Side-chain recognition between a minibinder and a cyclophilin-like domain

The target was a cyclophilin-like domain-containing protein from Erysipelotrichaceae, possibly represented by a single domain: MLLCGCAGTQNEMAEKGKEMKKEMELCINGEQSMVRWEENETVSGLMDMLDEEGPIDISMHLYGGFEQVGDLGRDLISSDKRITTSPGDIVLYQGNQIVVFFGSNTWEYTRLGTITDGSQQKLEADDVTISLKKRD

The starting design was an 81-residue minibinder: DDEKAYKLFLKPLKNDEKRFDFLVEKYANKPGGKEKALKFAEDMVDNFLKRIEKSKSPELKAKMKAALEKVVQYMLDKVNQ

Predicted structure:
């Protein structure tokens, strides 16, 4: 009488299921920010970019006393609308620039997410680097 | 090539010019609005000067500088209306 076990197959499926969902992590000058990301085509494209390229660092440039702007280095699919931003908002501008707000502006943007822990205050500085990666 | 690089420079430049127009129209008559518009213009010019300095092509740099100068003159004229 020979019984072949199937227990290994179920364990493998359970372990693979735990790997299916990862979210992006944003750091401002090396410190993690808490972000609520949008669920849209553009955010999916950004996550795909991070899968392909790994973590990225973006040097930011201060604009107008209300935003930091940085180049992603590639174009993403976008769906720009005229919107008014609030402190903490994260948007895509012109399909290839990430913008993070510590003030407000009205322009044509695609929403990516919103900082929820108040850490956008760190953006009011001249030498800001942000980092994006998939969460471990 | 230089043609592709110039187009990649010119597109964000013209879009920021349009953002400046909107900023002036929205805020020019409010307290501190002129200062806000001028701060935006200063930051914009600094950003595009840095982009120009990354190029190693003197001919491309001259083209970029000429385009930036036209936008700067436009912004100065608009603020002083």
């Amino acid at each position: 009488m020979l019984l072949c076990g199937c227990a290994g197959t179920q364990n493998e499926m359970a372990e693979k299921g735990k790997e299916m969902k990862k979210e992006m992590e944003l750091c401002i000058n090396g410190e993690q920010s808490m972000v609520r990301w949008e669920e849209n085509e553009t955010v999916s494209g950004l996550m795909d970019m991070l899968d392909e390229e790994g973590p990225i660092d973006i040097s930011m440039h201060l604009y107008g006393g209300f935003e930091q702007v940085g180049d992603l280095g590639r174009d993403l699919i976008s769906s720009d609308k005229r919107i008014t931003t609030s402190p903490g908002d994260i948007v895509l501008y012109q399909g290839n620039q990430i913008v993070v707000f510590f003030g407000s502006n009205t322009w044509e943007y695609t929403r990516l997410g919103t900082i929820t822990d108040g850490s956008q205050q760190k953006l009011e500085a001249d030498d800001v680097t942000i980092s994006l990666k998939k969460r471990d | 090539d230089d043609e592709k690089a110039y187009k990649l420079f010119l597109k964000p430049l013209k879009n920021d010019e349009k953002r400046f127009d909107f900023l002036v129209e929205k805020y020019a008559n409010k307290p501190g609005g002129k200062e806000k518009a001028l701060k935006f213009a200063e930051d914009m010019v600094d950003n595009f000067l840095k982009r120009i300095e990354k190029s190693k092509s003197p001919e491309l740099k001259a083209k970029m500088k000429a385009a930036l100068e036209k936008v700067v003159q436009y912004m100065l004229d608009k603020v002083n209306q």

The site lay across several strands of the target and their adjoining loops. It mixed aromatic residues (Tyr63, Phe66, Tyr93, Trp107 and Tyr109) with polar and acidic ones, including His61, Glu67 and Gln94. From helix 1 of the binder, Asp16 hydrogen-bonded to target Tyr63 and Tyr93, Arg19 formed a salt bridge with target Glu67, and Lys18 and Phe22 lay against target Trp107. From helix 2, Phe40, Asp43, Met44 and Asn47 gathered around target Tyr63.

Every structure and binding outcome described here was predicted by computation, and none was measured. Each mutant was built from, and compared with, the best design at that point, called the template. All substitutions were in the binder.

1. The mutant p.Lys18Tyr/p.Lys39Glu/p.Phe40Asn was predicted to bind more loosely than the template. Lys18 had rested against target Trp107, while on helix 2 Lys39 had touched target Gly64 and Phe40 had covered target Tyr63, Gly64 and Phe66. The mutant could not be placed reliably on the target. Trading a phenyl ring for a small amide in an aromatic patch was a plausible cause, but the three effects could not be separated.

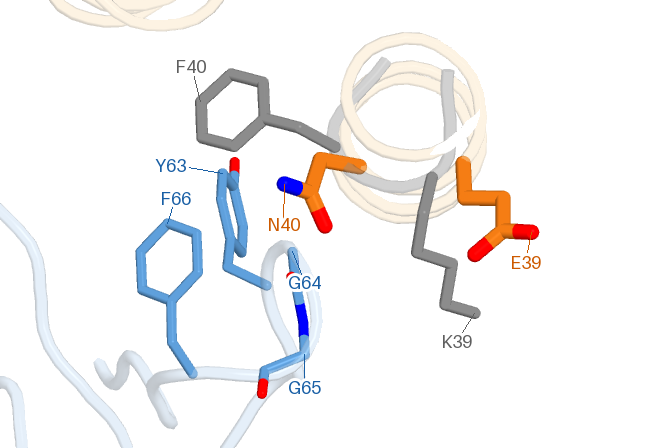
The substitutions p.Lys39Glu/p.Phe40Asn are laid onto the template's pose near target Tyr63, Gly64 and Phe66, with old side chains gray, new ones orange and target residues blue. In every panel, a dashed line is a polar contact in that particular model; the text counts only contacts that most of the models share.

2. The p.Phe22Ser form of the binder gripped the target far more tightly in the model and became the template. Phe22, on helix 1, had contacted target Thr106 and Trp107, whereas serine touched only Trp107. Earlier in that helix, Leu8 and Pro12 now met target Asn96 and Gln97, respectively, and Lys11 hydrogen-bonded to the backbone of target Gln94. Helix 2 gave up some packing on target Gly64 and Phe66. Removing the bulky ring may have let helix 1 settle along more of its length.

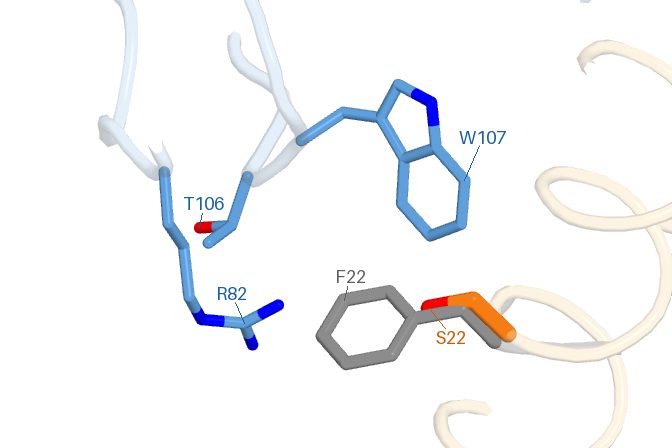
The substitution p.Phe22Ser is shown with target Arg82, Thr106 and Trp107.

3. Once p.Arg19Lys was in the sequence, predicted affinity was much lower. Arg19 had paired with target Glu67, hydrogen-bonded to target Tyr93 and Tyr109, and lain against target Tyr63, Tyr93 and Trp107. No dependable binding mode emerged for the mutant. Lysine retained the charge but lacked the flat, branched guanidinium group, on which this particular template may have relied.

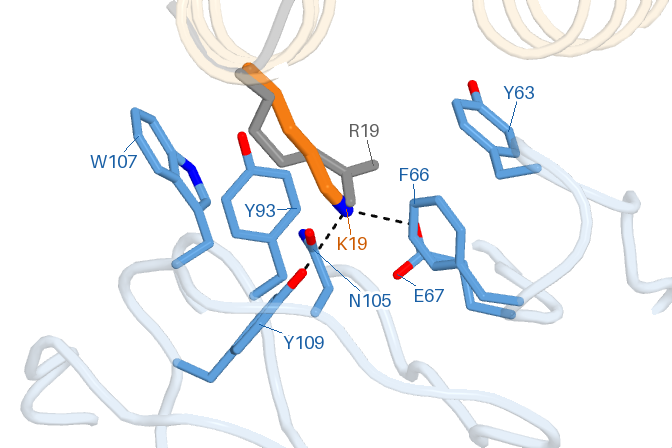
The substitution p.Arg19Lys is shown among target Glu67, Tyr93, Trp107 and Tyr109.

4. The prediction marked p.Asp46Lys as probably looser than the template. Asp46, on helix 2, had only grazed target His61, and lysine found no stable partner. Nearby, binder Asp43 lost its packing on target Leu62, and binder Asn47 lost a backbone hydrogen bond with target His61. The cost therefore seemed to come through the neighbours.

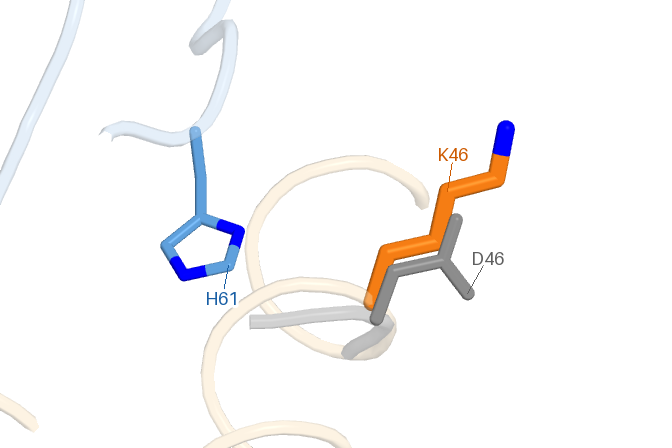
The substitution p.Asp46Lys is shown beside target His61.

5. The p.Phe40Met form was computed to hold the target far less tightly. Phe40 had lain against target Tyr63, and with methionine the binder had no well-defined position. A flexible thioether, although hydrophobic, apparently could not replace the packing of one rigid ring against another.

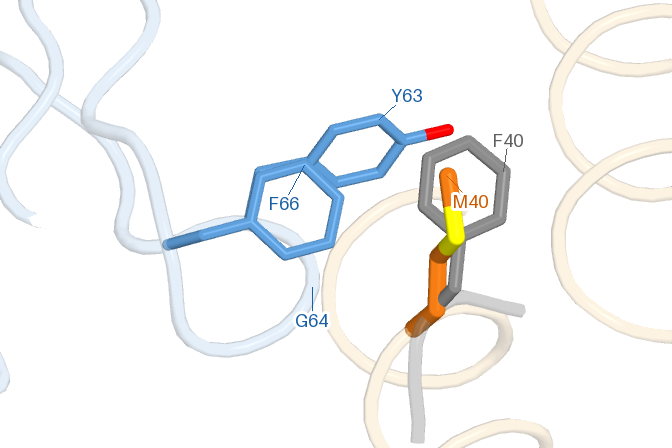
The substitution p.Phe40Met is shown with target Tyr63, Gly64 and Phe66.

6. With p.Pro12Ile in helix 1, expected affinity fell steeply. Proline had fitted against target Gln97, while isoleucine merely brushed target Asp71 and Gln97. Binder Leu8 left target Asn96, and the hydrogen bonds from binder Lys11 and Asn15 to target Gln94 and Tyr93 disappeared. The compact proline ring may have allowed this whole stretch to sit close.

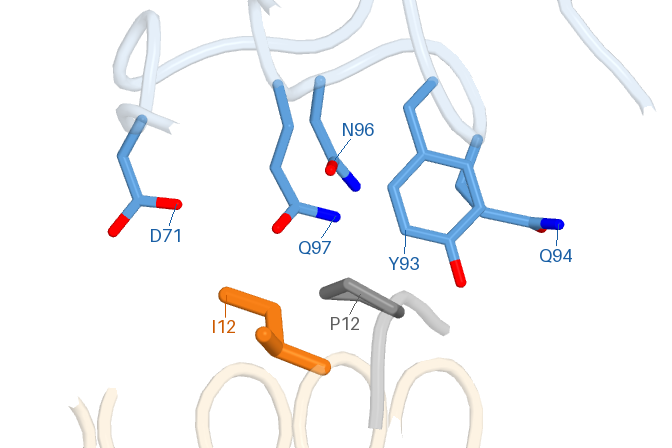
The substitution p.Pro12Ile is shown near target Asp71, Gln94 and Gln97.

7. The mutant p.Asn47Tyr/p.Phe48Leu/p.Lys50Arg, altered entirely in helix 2, was predicted to be far tighter than the template and replaced it. Asn47 had packed and hydrogen-bonded with target His61 and Tyr63. Tyrosine kept that packing, extended it to target Val69 and Gly70, and bonded instead to target Gln97 and the backbone of target Asp71. Arg50 rested on target His61, which lysine had scarcely reached, while position 48 stayed marginal to target Tyr63. Binder Pro12 gained contact with target Tyr93, although Arg19 and Asp43 lost hydrogen bonds to target Tyr109 and His61, respectively. The longer reach of tyrosine offered a likely explanation, but no mutant isolated it.

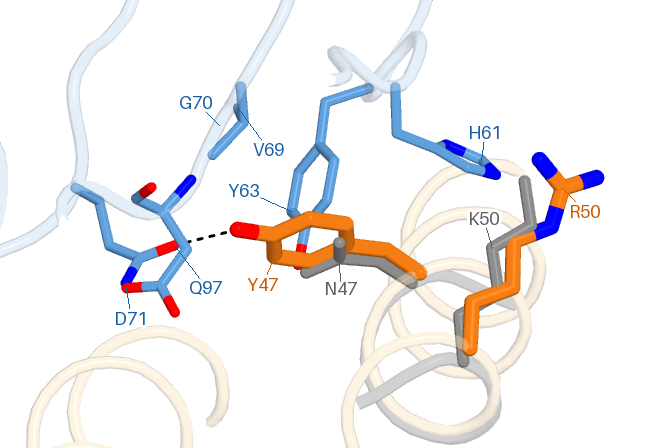
The substitutions p.Asn47Tyr/p.Lys50Arg are shown with target His61, Tyr63, Val69, Asp71 and Gln97.

8. The p.Lys18Asp form had a much weaker modelled grip. Aspartate still touched target Trp107, as lysine had, but binder Pro12 parted from target Tyr93 and Gln94, and binder Tyr47 lost its bond to the target Asp71 backbone. A long cationic side chain generally suits an indole ring better than a short carboxylate does, and the mismatch may have unsettled the wider interface.

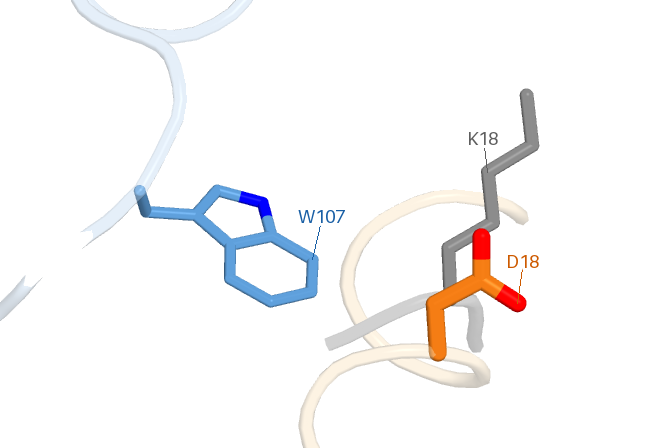
The substitution p.Lys18Asp is shown beside target Trp107.

9. Once p.Leu8Asn/p.Pro12Ile/p.Arg50His was introduced, computed affinity was far lower. Leu8 had lain against target Arg74, Asp75 and Asn96, with a backbone hydrogen bond to the last, whereas asparagine offered only a hydrogen bond to Asn96. Ile12 kept target Gln97 but lost Tyr93 and Gln94, and His50 still met target His61. Binder Lys11 gained a backbone bond with target Gln94 but lost its salt bridge to target Asp75, and binder Asn15 and Asp16 also lost hydrogen bonds. The result agreed with mutant 6, though any of the substitutions could have contributed.

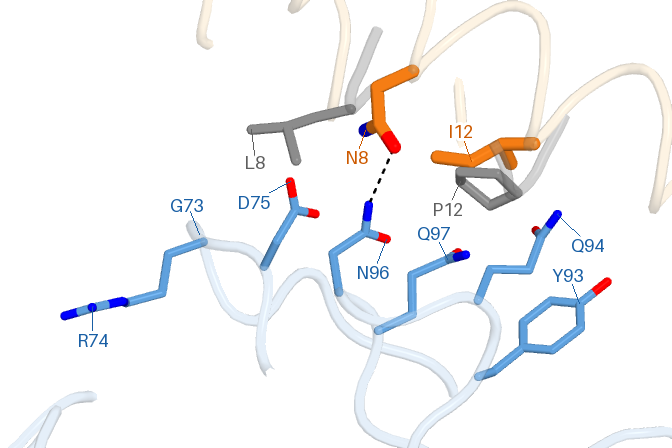
The substitutions p.Leu8Asn/p.Pro12Ile are shown near target Arg74, Asp75, Gln94, Asn96 and Gln97.

10. The model rated p.Lys18Ile much looser than the template. Lysine had reached target Trp107, but isoleucine made no lasting contact, and the binder shifted. Helix 2 gained contacts with target Phe66 and His61, while binder Leu8 came away from target Arg74, Asp75 and Asn96. Together with mutant 8, this suggested that position 18 needed the length of lysine, its charge, or both.

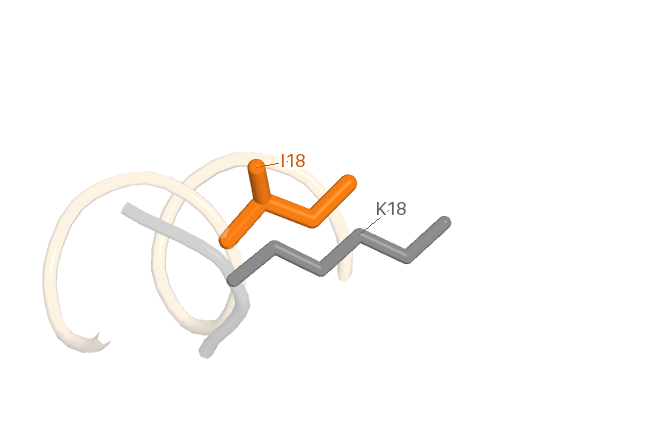
The substitution p.Lys18Ile is shown with the template laid onto the mutant's pose.

11. The p.Leu8Tyr/p.Arg19Ala/p.Tyr47Ile form was expected to grip far less tightly. Its position on the target was uncertain, so only the old contacts offered clues. Alanine could not preserve the salt bridge to target Glu67, isoleucine had no hydroxyl for target Asp71 or Gln97, and tyrosine added bulk where Leu8 had met target Arg74, Asp75 and Asn96. Their separate costs remained unknown.

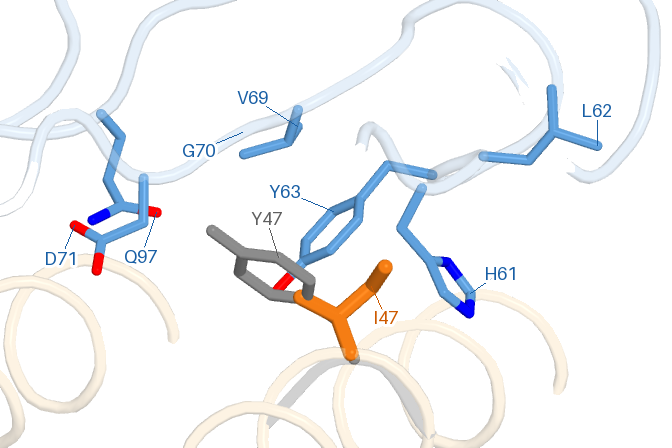
The substitution p.Tyr47Ile is laid onto the template's pose near target His61, Tyr63, Val69, Asp71 and Gln97.

12. With p.Pro12Arg/p.Met44Phe/p.Tyr47Gln in place, predicted affinity dropped sharply. Position 12 left target Tyr93, Gln94 and Gln97 for a salt bridge with target Glu67 and contact with Trp107. Phe44 met target Tyr63 as methionine had, while Gln47 bonded to the target backbone at His61 and Leu62 instead of reaching Asp71 and Gln97. The binder moved, bringing Asn15 and Arg19 to target Asn105 and detaching Leu8. The new contacts apparently did not repay those lost.

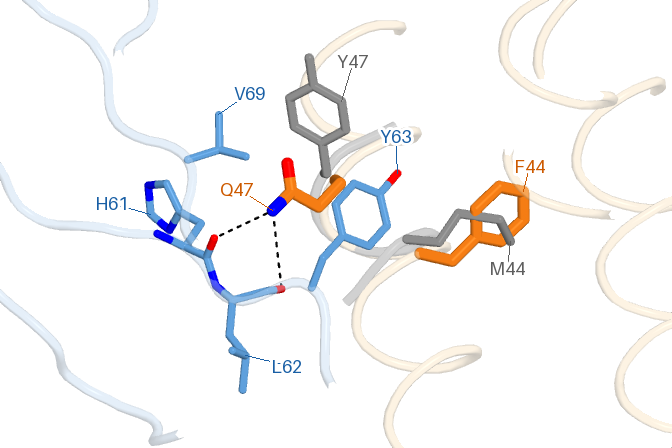
The substitutions p.Met44Phe/p.Tyr47Gln are shown near target His61, Leu62, Tyr63 and Val69, with the template laid onto the mutant's pose.

13. The prediction for p.Asp43Thr was far looser binding than the template's. Asp43 had nestled against target Leu62 and Tyr63 and hydrogen-bonded to the backbone of target Gly64. The mutant yielded no trustworthy complex. A carboxylate accepts backbone hydrogen bonds well, and the shorter, branched threonine probably could not reproduce that geometry.

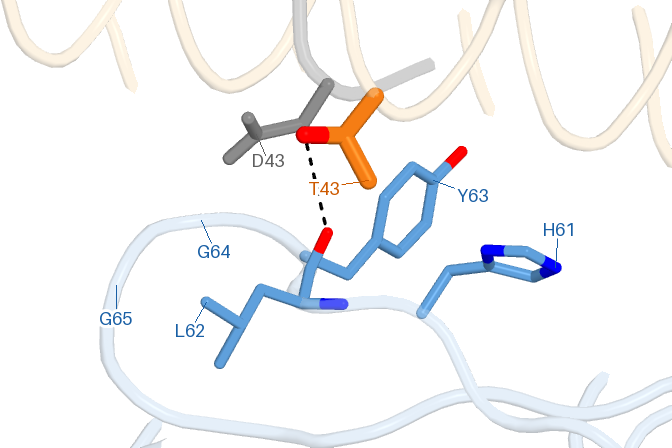
The substitution p.Asp43Thr is shown with target Leu62, Tyr63 and Gly64.

14. The p.Arg19Lys form of the current template was modelled to grip more tightly and was carried forward. Lysine preserved the salt bridge to target Glu67 and the packing on Trp107, and exchanged arginine's contacts with target Tyr93 for a hydrogen bond to Tyr109. Binder Leu23 gained contact with target Phe66, while Pro12 left target Tyr93 and Arg51 lost its bond to target Gln97. The same substitution had fared far worse in mutant 3, whose template lacked only the three changes of mutant 7. Those may have anchored helix 2 enough to make the guanidinium dispensable, especially as its bond to target Tyr109 had already gone.

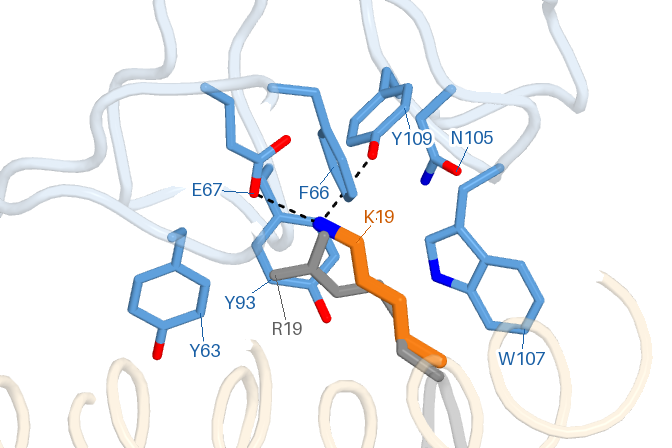
The substitution p.Arg19Lys is shown with target Phe66, Glu67, Tyr93, Trp107 and Tyr109.

15. Once p.Arg51His was in helix 2, expected affinity was much lower. Arg51 had lain against target Asp71 and formed a salt bridge with it, and the mutant could not be positioned with confidence. Histidine, shorter and mostly uncharged at neutral pH, was unlikely to sustain that pairing.

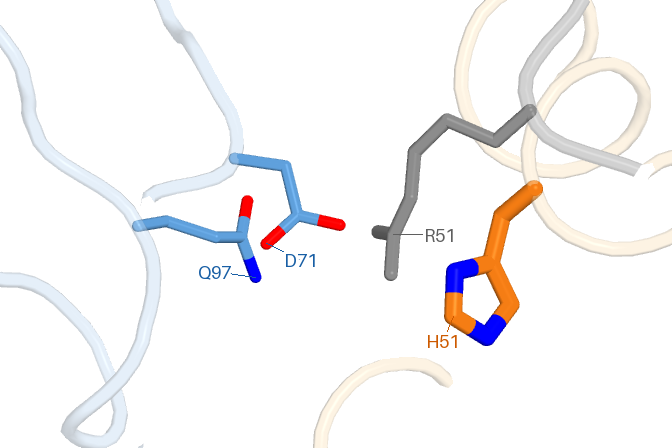
The substitution p.Arg51His is shown beside target Asp71 and Gln97.

16. The mutant p.Asn15Asp/p.Lys19Thr/p.Tyr27Asp was computed to be far looser than the template. On helix 1, Asn15 had hydrogen-bonded to target Tyr93 and Trp107, Lys19 had engaged target Glu67, Trp107 and Tyr109, and Tyr27 had only skimmed target Gly64 and Phe66. No reliable arrangement was found afterwards. Removing a cation and adding two carboxylates may have set the helix against target Glu67, but no single substitution could be blamed.

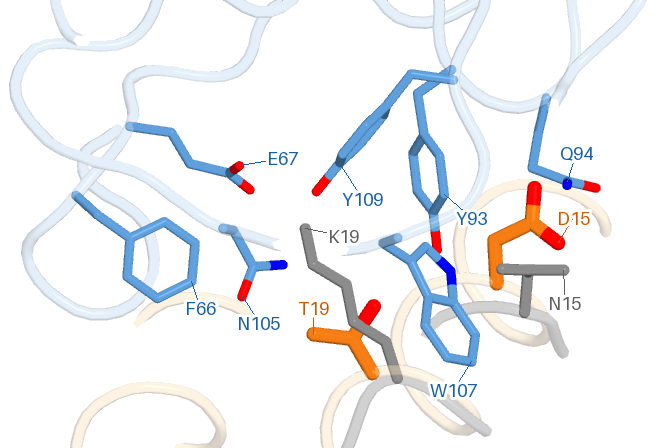
The substitutions p.Asn15Asp/p.Lys19Thr are laid onto the template's pose near target Glu67, Tyr93, Trp107 and Tyr109.

The best design was mutant 14, which carried p.Arg19Lys/p.Phe22Ser/p.Asn47Tyr/p.Phe48Leu/p.Lys50Arg. It had a confidently modelled interface and was predicted to bind far more tightly than the starting design.

Its sequence was: DDEKAYKLFLKPLKNDEKKFDSLVEKYANKPGGKEKALKFAEDMVDYLLRRIEKSKSPELKAKMKAALEKVVQYMLDKVNQ

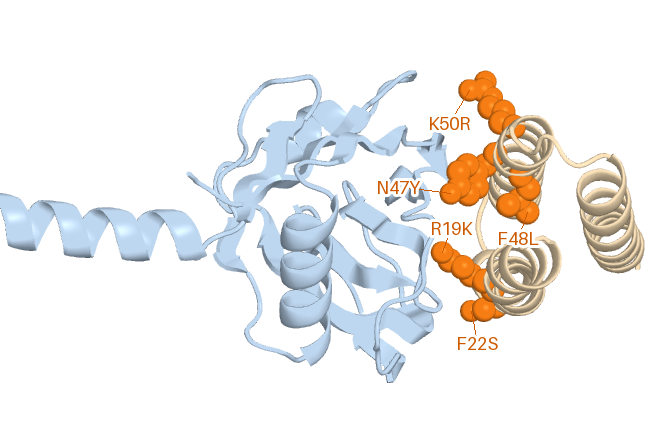
The whole final complex is shown with the target pale blue, the binder pale orange and the side chains that differ from the start as orange spheres.

On binder helix 1, the predictions favored compact residues at two places: proline at 12, against target Gln94 and Gln97, and serine rather than phenylalanine at 22, beside target Trp107. They also favored long cations, with lysine at 18 against target Trp107 and a positive charge at 19 for target Glu67. Lysine surpassed arginine at 19 only after helix 2 had changed. Binder Leu8 and Lys11 met the target loop around Asp75, and Asn15 and Asp16 hydrogen-bonded to target Tyr93, though none of these four was tested alone.

On helix 2, the predictions favored phenylalanine at 40 against target Tyr63, aspartate at 43 for the target Gly64 backbone, and arginine at 51 for target Asp71. Tyrosine at 47, introduced together with Leu48 and Arg50, spanned the target from His61 to Gln97. The models argued against isoleucine at 12, aspartate or isoleucine at 18, methionine at 40, threonine at 43, lysine at 46 and histidine at 51. They also cautioned against assuming that a substitution would behave alike in different templates.